The binder, an antibody Fv, covered a surface of an ester cyclase from Acetobacteraceae made up of a helix face, a short stretch of strand, neighboring loops and part of a second helix. Exposed hydrophobic side chains lay there among charged ones.

Target sequence: MSPAEEANAAAIRAFYAELWEQGDLSRLPALMHEEVAFQGTFGQVMRGHDAFAAYVRSVRLAFSEYRCDVRDLLAQDDRVAARVGFSGRHEAGPFLDFPPTGRNLTWEGVGFFRLEAGRIRHLWVMGDMLGLLGQLKG

Starting design: VH: QVQLQESGPGLVKPSQTLSLTCSFSGFSLSRLDSAVGWIRQPSGKGLEWLAHITSLDDKYYNPSLKSRLTISKDTSKNQVSLKITSVTAADTAVYFCAHLNIFPRAFKYWGQGTLVTVSS VL: DIQMTQSTSSLSASVGDRVTITCRASQSVTGALNWYQQKPGKAVKLLIYYADVLHSGVPSRFSGSGSGTDYTLTISSLQQEDFATYFCQQSLTVSFTFGQGTKLEIK

This is the structural model for those sequences.
Amino acid sequence: MSPAEEANAAAIRAFYAELWEQGDLSRLPALMHEEVAFQGTFGQVMRGHDAFAAYVRSVRLAFSEYRCDVRDLLAQDDRVAARVGFSGRHEAGPFLDFPPTGRNLTWEGVGFFRLEAGRIRHLWVMGDMLGLLGQLKG
Amino acid sequence: QVQLQESGPGLVKPSQTLSLTCSFSGFSLSRLDSAVGWIRQPSGKGLEWLAHITSLDDKYYNPSLKSRLTISKDTSKNQVSLKITSVTAADTAVYFCAHLNIFPRAFKYWGQGTLVTVSS
Amino acid sequence: DIQMTQSTSSLSASVGDRVTITCRASQSVTGALNWYQQKPGKAVKLLIYYADVLHSGVPSRFSGSGSGTDYTLTISSLQQEDFATYFCQQSLTVSFTFGQGTKLEIK
């Protein structure tokens, strides 16, 4: 990988470790562009730091133990793709409009990122909804 | 482009069942991120959430009214229905349906509302 | 149930004023707090979600703040079209609850 591609890969690993797993939203300006656009599994496009911070808070609020594990990562030019494993104990709030189930949930997702000057400009994610819904229903 | 429209009887006698229909366009309840809810507002008073139904047919009811409420959907017709049994004058209100997002958990788009009066 | 209280039922102000509307929850809602605007004869509009995030298309003069049990909607420079009733709503639980509303009137 080029030095720029190595830096982009490190930024995406920091994105999952710092923003998602640790919940340290103070790192958001260093990792994400002010006009970042992101699209989740539901297809809804949201923009900017405040919307992304609210999204992270809402997901993490549902869980008492939230973990992210980058399982595979590819970087080329200004793009990174990552396969990520998620887990958490669903006991603290609603998730996908399901009341707390008391279960440990596990699921995988894929993120496609475009970076500008080492910061995320565009993010598209898709998660394993069939497996996740099976766990939520019971 | 999202639109919701309530229809109902306008006038209902005490002890009868109130039936309301929400017809919508610009979104589908076949999508996992969507739900439809019912909210009412008595004249000069605040908003009271009644019920909502998700794309997965999960149904949630206001606990104080749960025994009297039934929500259902017809996904092929883009409709959600609410029934309220054994109505009294306290059920006189404007009834709204609204599109509820799973994230953010908020009522993003609302209908104009339909007035229902319970009177003998 | 989480009760939402808007202690001021009516508030008078002039165009150009800075206006603050408050909302208190009976227990912490951890930022799961929305604000709505209602005008007679118009559909209710979502203004702010998750305490401080402006919904798409809402003018930047609207802002939200707060945490725990205490939340605030602010209009930095009131415009003619902002005279309406404002409701807060907690979205922490599946049983949503609204504040009683604050009517903002022309002075």

All structures and binding outcomes described here were computed, and none was measured. Binder residues carry H: for the heavy chain or L: for the light chain, target residues have no prefix, and numbering is sequential along each chain. Each round altered the best design so far, called the template, and was judged against it.

## Round 1: L:Tyr50

The predicted effect of L:p.Tyr50Arg on binding was strongly unfavorable. This CDR-L2 tyrosine had rested against Ala54, Arg57 and Ser58 on the target helix, and the variant could not be placed with confidence. Losing the ring and bringing a positive charge near Arg57 were both plausible causes.

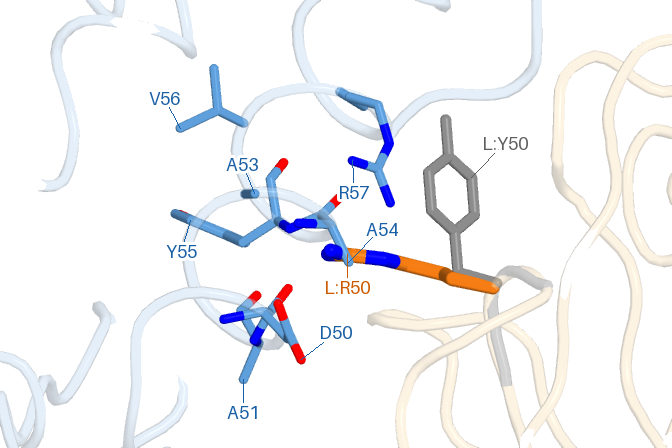
L:p.Tyr50Arg is overlaid on the template's pose near target Ala54 and Arg57, with the old side chain gray, the new one orange and target residues blue. Dashes in these pictures mark polar contacts in a single prediction; some don't hold up in repeat predictions, and the text doesn't count them.

## Round 2: H:Arg31

As far as predicted binding went, H:p.Arg31Tyr was highly detrimental. The CDR-H1 arginine had only grazed Gly43, yet the variant had no reliable binding mode. So light a contact did not explain the loss.

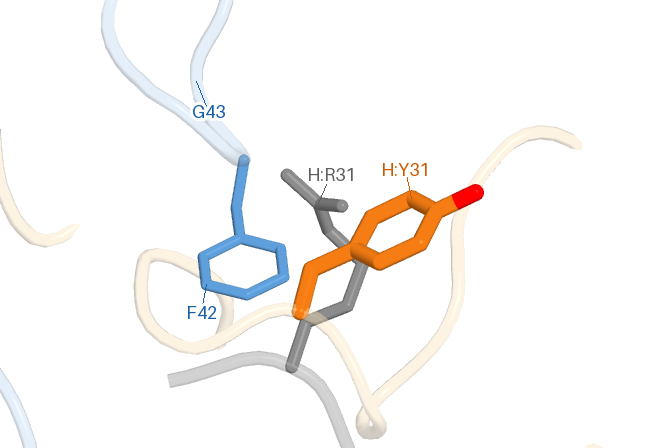
H:p.Arg31Tyr is shown beside target Phe42 and Gly43.

## Round 3: H:Asn101

With H:p.Asn101Asp, modelled binding appeared greatly diminished. This CDR-H3 asparagine had made no consistent target contact, and the variant's placement was uncertain. The new charge may have disturbed the loop, but the contacts offered no explanation.

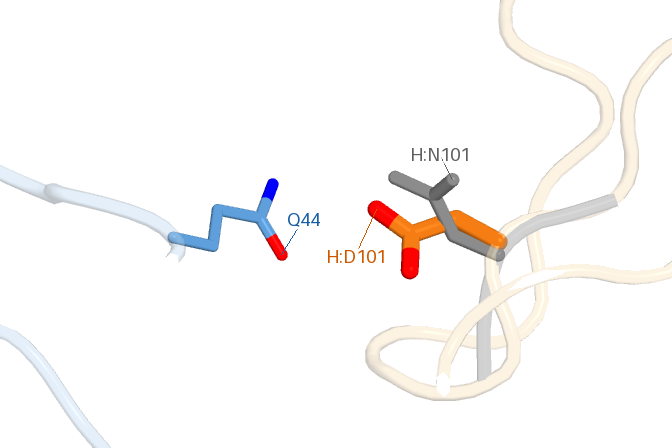
H:p.Asn101Asp is overlaid on the template's pose near target Gln44.

## Round 4: H:Pro104

Engineered into the template, which was still the starting design, H:p.Pro104Met greatly tightened predicted binding and was carried forward. Neither residue at this CDR-H3 position touched the target consistently, although the backbone of L:Tyr50 gained a hydrogen bond to Arg57. Proline restricts backbone geometry, so replacing it may have let the loop and its neighbors settle better.

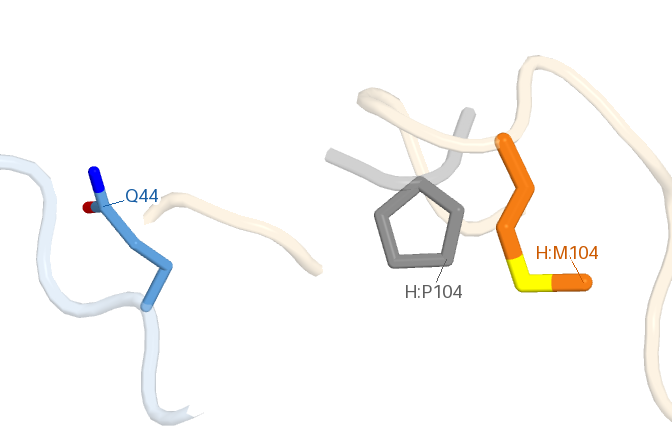
H:p.Pro104Met is shown near target Gln44.

## Round 5: H:Leu32 and L:Ala32

For H:p.Leu32Asn with L:p.Ala32Trp, the predicted outcome was a large loss of affinity. The CDR-H1 leucine had lain against Phe42 and Met129, and the CDR-L1 alanine against Leu61. No dependable complex emerged for the variant. Asparagine may have suited the hydrophobic patch poorly, or tryptophan may have crowded Leu61, but the two effects could not be separated.

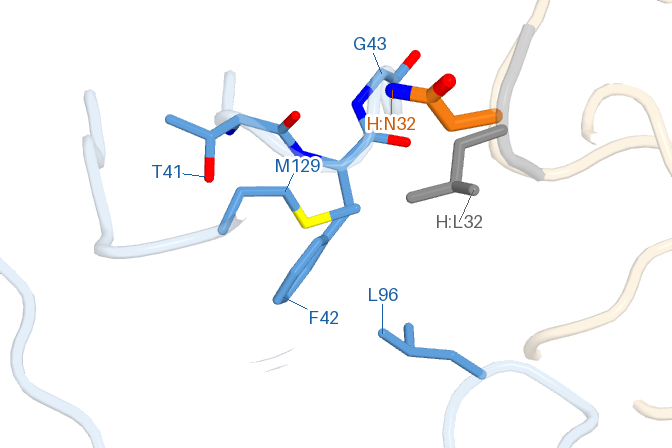
H:p.Leu32Asn is overlaid on the template's pose near target Phe42, Leu96 and Met129.

## Round 6: L:Thr30

The computed effect of L:p.Thr30Arg on binding was favorable, and the variant became the template. In CDR-L1, threonine had merely brushed Leu61. Arginine lay against that residue and hydrogen-bonded to the backbones of Leu61 and Ala92. Its length probably let it reach carbonyl oxygens beyond threonine's range, illustrating that arginine can find partners other than acidic side chains.

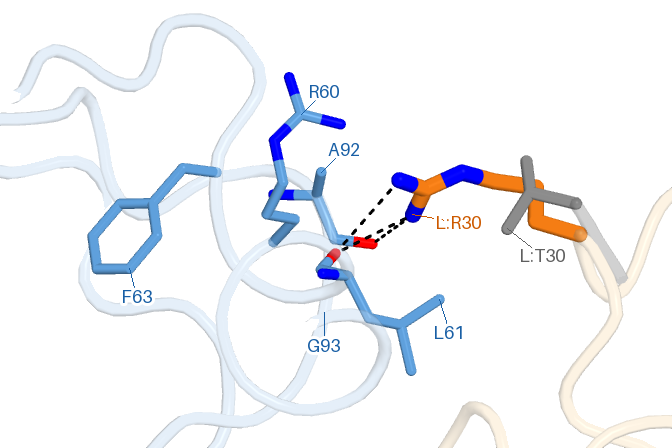
L:p.Thr30Arg is shown with target Arg60, Leu61, Phe63, Ala92 and Gly93.

## Round 7: L:Gly31

As for predicted binding, L:p.Gly31Asp was about neutral and was not kept. Neither residue at this CDR-L1 position engaged the target steadily. Elsewhere, H:Phe103 gained contact with Gln44 without evident benefit.

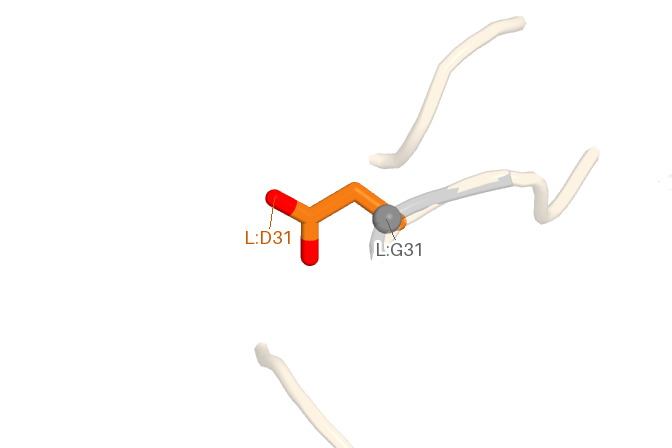
L:p.Gly31Asp is shown with no target residue close enough to draw.

## Round 8: H:Arg105

In the presence of H:p.Arg105Gln, computed binding appeared much weaker. The CDR-H3 arginine had leaned on Pro94 and formed a salt bridge with Asp97, whereas the shorter, uncharged glutamine scarcely reached either. Losing those interactions probably caused the drop, which a new contact between H:Phe103 and Gln44 did not offset.

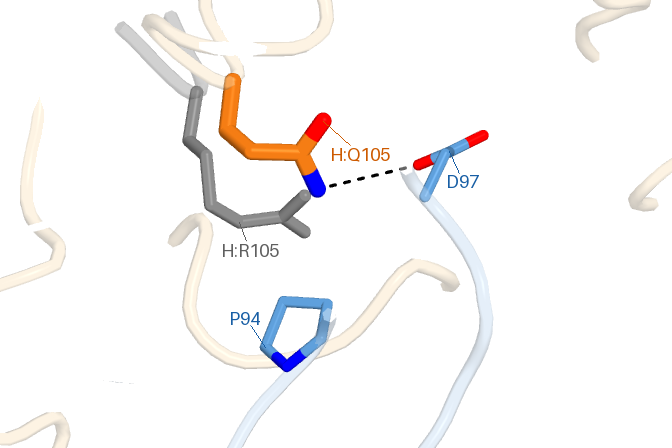
H:p.Arg105Gln is shown beside target Pro94 and Asp97.

## Round 9: L:Arg30

Introduced into the template, L:p.Arg30Tyr sharply loosened predicted binding. Arginine had bonded to the backbones of Leu61 and Ala92, while the tyrosine variant could not be positioned reliably. A rigid ring with one hydroxyl presumably could not reproduce that bridge, and may have fitted worse than the original small threonine.

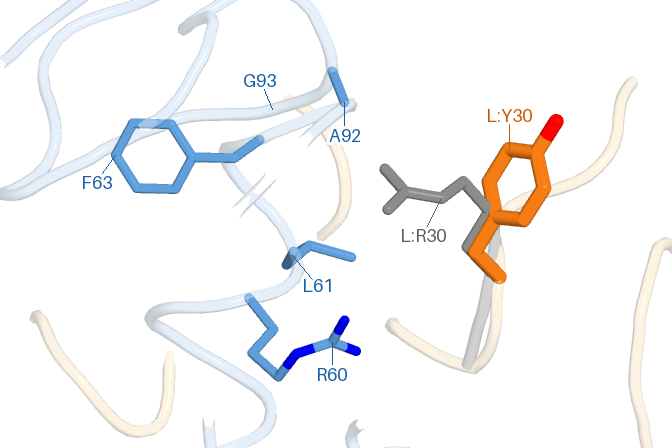
L:p.Arg30Tyr is overlaid on the template's pose near target Leu61 and Ala92.

## Round 10: H:Arg105

The prediction for H:p.Arg105Glu was a large loss of affinity. The arginine that had paired with Asp97 became an acid, and no trustworthy pose resulted. Repulsion between like charges likely compounded the missing salt bridge.

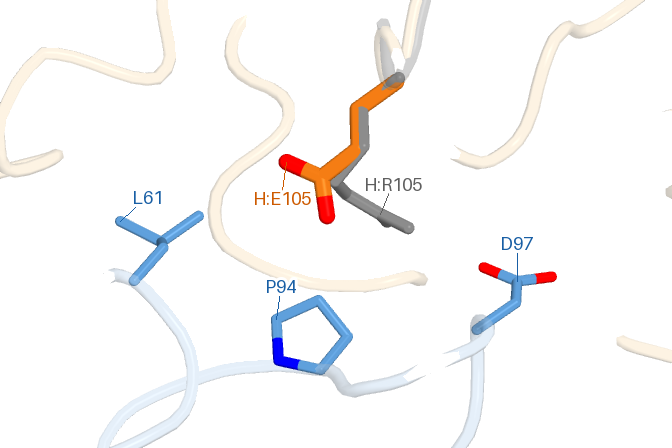
H:p.Arg105Glu is overlaid on the template's pose near target Leu61, Pro94 and Asp97.

## Round 11: H:Asp58 and L:Val53

Together, H:p.Asp58Leu and L:p.Val53Thr had a favorable predicted effect on binding, and both entered the template. In CDR-H2, leucine touched Phe98 as aspartate had, but offered the ring a nonpolar partner. In CDR-L2, threonine kept valine's contact with Asp50 and added a hydrogen bond to Arg57. L:Ala32 also picked up contact with Leu61. Either substitution, or both, could have supplied the gain.

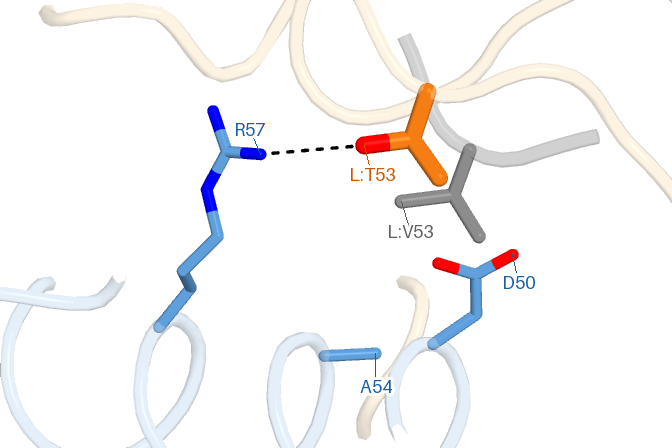
L:p.Val53Thr is shown with target Asp50, Ala54 and Arg57.

## Round 12: H:Leu58 and H:Arg105

As far as modelled binding went, H:p.Leu58Met with H:p.Arg105Val was severely detrimental. Methionine retained the Phe98 contact and reached Asp97, but valine lost arginine's hold on Pro94 and Asp97. Contacts along the helix also shifted, with L:Ala32 leaving Leu61. The missing arginine was the likelier cause, given its earlier single substitutions, though this pair did not isolate it.

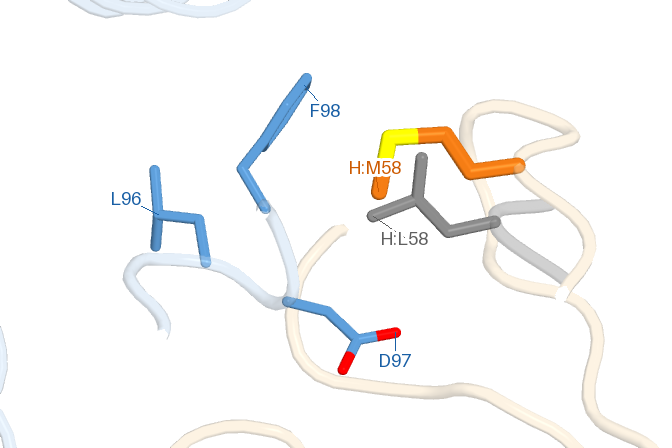
H:p.Leu58Met is shown with target Leu96, Asp97 and Phe98.

## Round 13: H:Tyr60

With H:p.Tyr60Phe, predicted binding appeared essentially unaffected, and the template kept tyrosine. Removing this CDR-H2 hydroxyl cost a hydrogen bond to the Asp97 backbone, but the ring still met Pro99 and now lay against Asp97. That packing apparently sufficed.

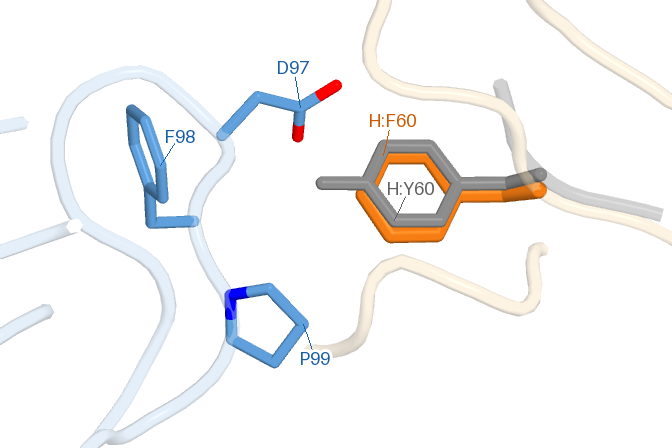
H:p.Tyr60Phe is shown with target Asp97, Phe98 and Pro99.

## Round 14: L:Tyr50

Built into the template, L:p.Tyr50Phe roughly preserved computed binding but was not retained. Phenylalanine stayed against Ala54 and Ser58, and its backbone still bonded to Arg57. Packing against Arg57 and the hydrogen bond to the Ser58 backbone disappeared. Set beside the arginine variant, this suggested that the ring mattered more than its hydroxyl.

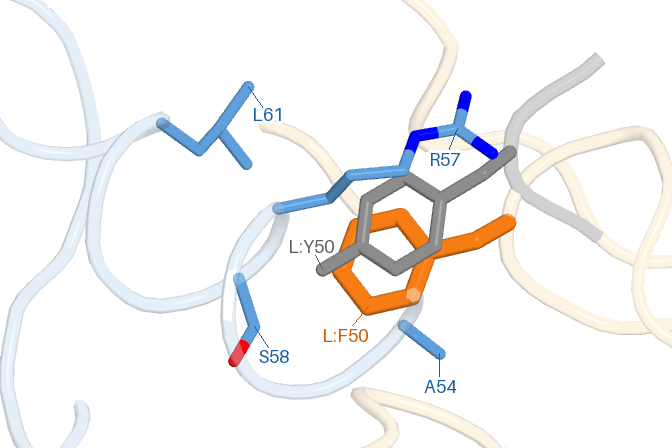
L:p.Tyr50Phe is shown with target Ala54, Arg57, Ser58 and Leu61.

## Round 15: H:Leu100 and H:Arg105

For H:p.Leu100Phe with H:p.Arg105Ser, the predicted outcome was little change in affinity, and the template stood. Serine gave up the Pro94 contact and the Asp97 salt bridge. Phenylalanine, also in CDR-H3, just skimmed Asp97, where leucine had made no steady contact. These contacts did not explain why losing arginine was tolerated here. The larger ring may have compensated, but neither substitution was tried alone.

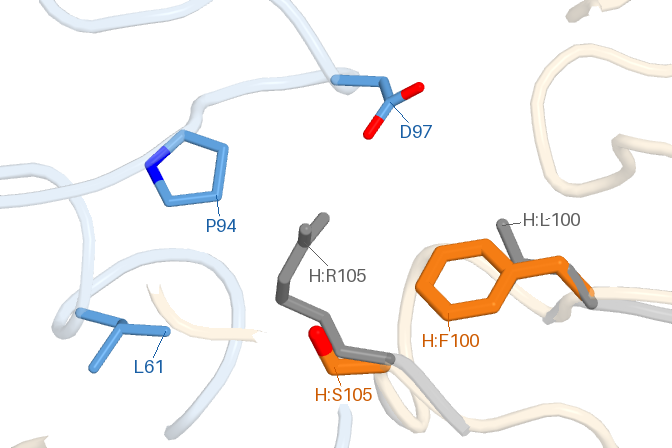
H:p.Arg105Ser and H:p.Leu100Phe are shown with target Leu61, Pro94 and Asp97.

## Round 16: L:Asp52

The predicted effect of L:p.Asp52Ser on binding was essentially null, so aspartate stayed. Its salt bridge from CDR-L2 to Arg57 vanished, and serine found no lasting partner. The bridge may have contributed little, since pairing surface charges often barely repays the cost of taking them from water.

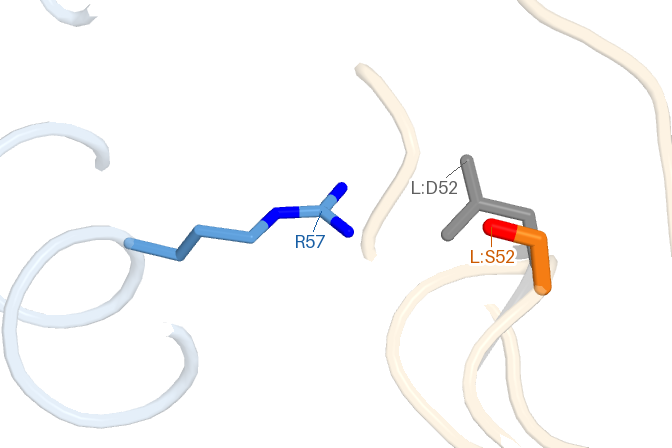
L:p.Asp52Ser is shown beside target Arg57.

## The resulting design

The best design was the template from round 11, carrying H:p.Asp58Leu, H:p.Pro104Met, L:p.Thr30Arg and L:p.Val53Thr. Its predicted binding ranked far above that of the start, and its interface was modelled with confidence.

Final design: VH: QVQLQESGPGLVKPSQTLSLTCSFSGFSLSRLDSAVGWIRQPSGKGLEWLAHITSLDLKYYNPSLKSRLTISKDTSKNQVSLKITSVTAADTAVYFCAHLNIFMRAFKYWGQGTLVTVSS VL: DIQMTQSTSSLSASVGDRVTITCRASQSVRGALNWYQQKPGKAVKLLIYYADTLHSGVPSRFSGSGSGTDYTLTISSLQQEDFATYFCQQSLTVSFTFGQGTKLEIK

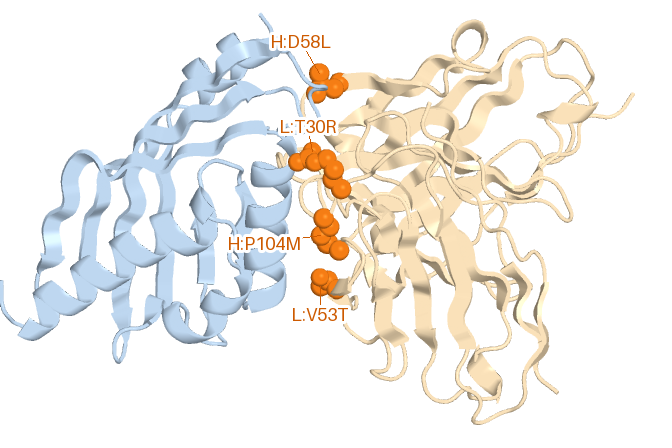
The whole final complex is shown with the target pale blue, the binder pale orange and side chains that differ from the start as orange spheres.

## What the predictions favored

Along the target helix, the predictions favored an aromatic ring at L:50 and an arginine at L:30 reaching the backbones of Leu61 and Ala92. A small hydrogen-bonding residue at L:53, near Arg57, was favored jointly with leucine at H:58, against Phe98.

On the loop from Pro94 to Pro99, they favored arginine at H:105 opposite Asp97, whose replacement was tolerated only as serine alongside H:Phe100. Either tyrosine or phenylalanine served at H:60. H:His52 and H:Ile102 also engaged this loop, while H:Leu32 and H:Phe103 covered hydrophobic surface around Phe42, though none of these four was varied alone. Away from direct contact, methionine was much preferred to proline at H:104.

The predictions argued against arginine at L:50, tyrosine at L:30 or H:31, aspartate at H:101, and glutamine or glutamate at H:105. They also disfavored H:Asn32 paired with L:Trp32, and H:Met58 paired with H:Val105. The hydroxyls of L:Tyr50 and H:Tyr60 and the charge of L:Asp52 each appeared dispensable when removed singly.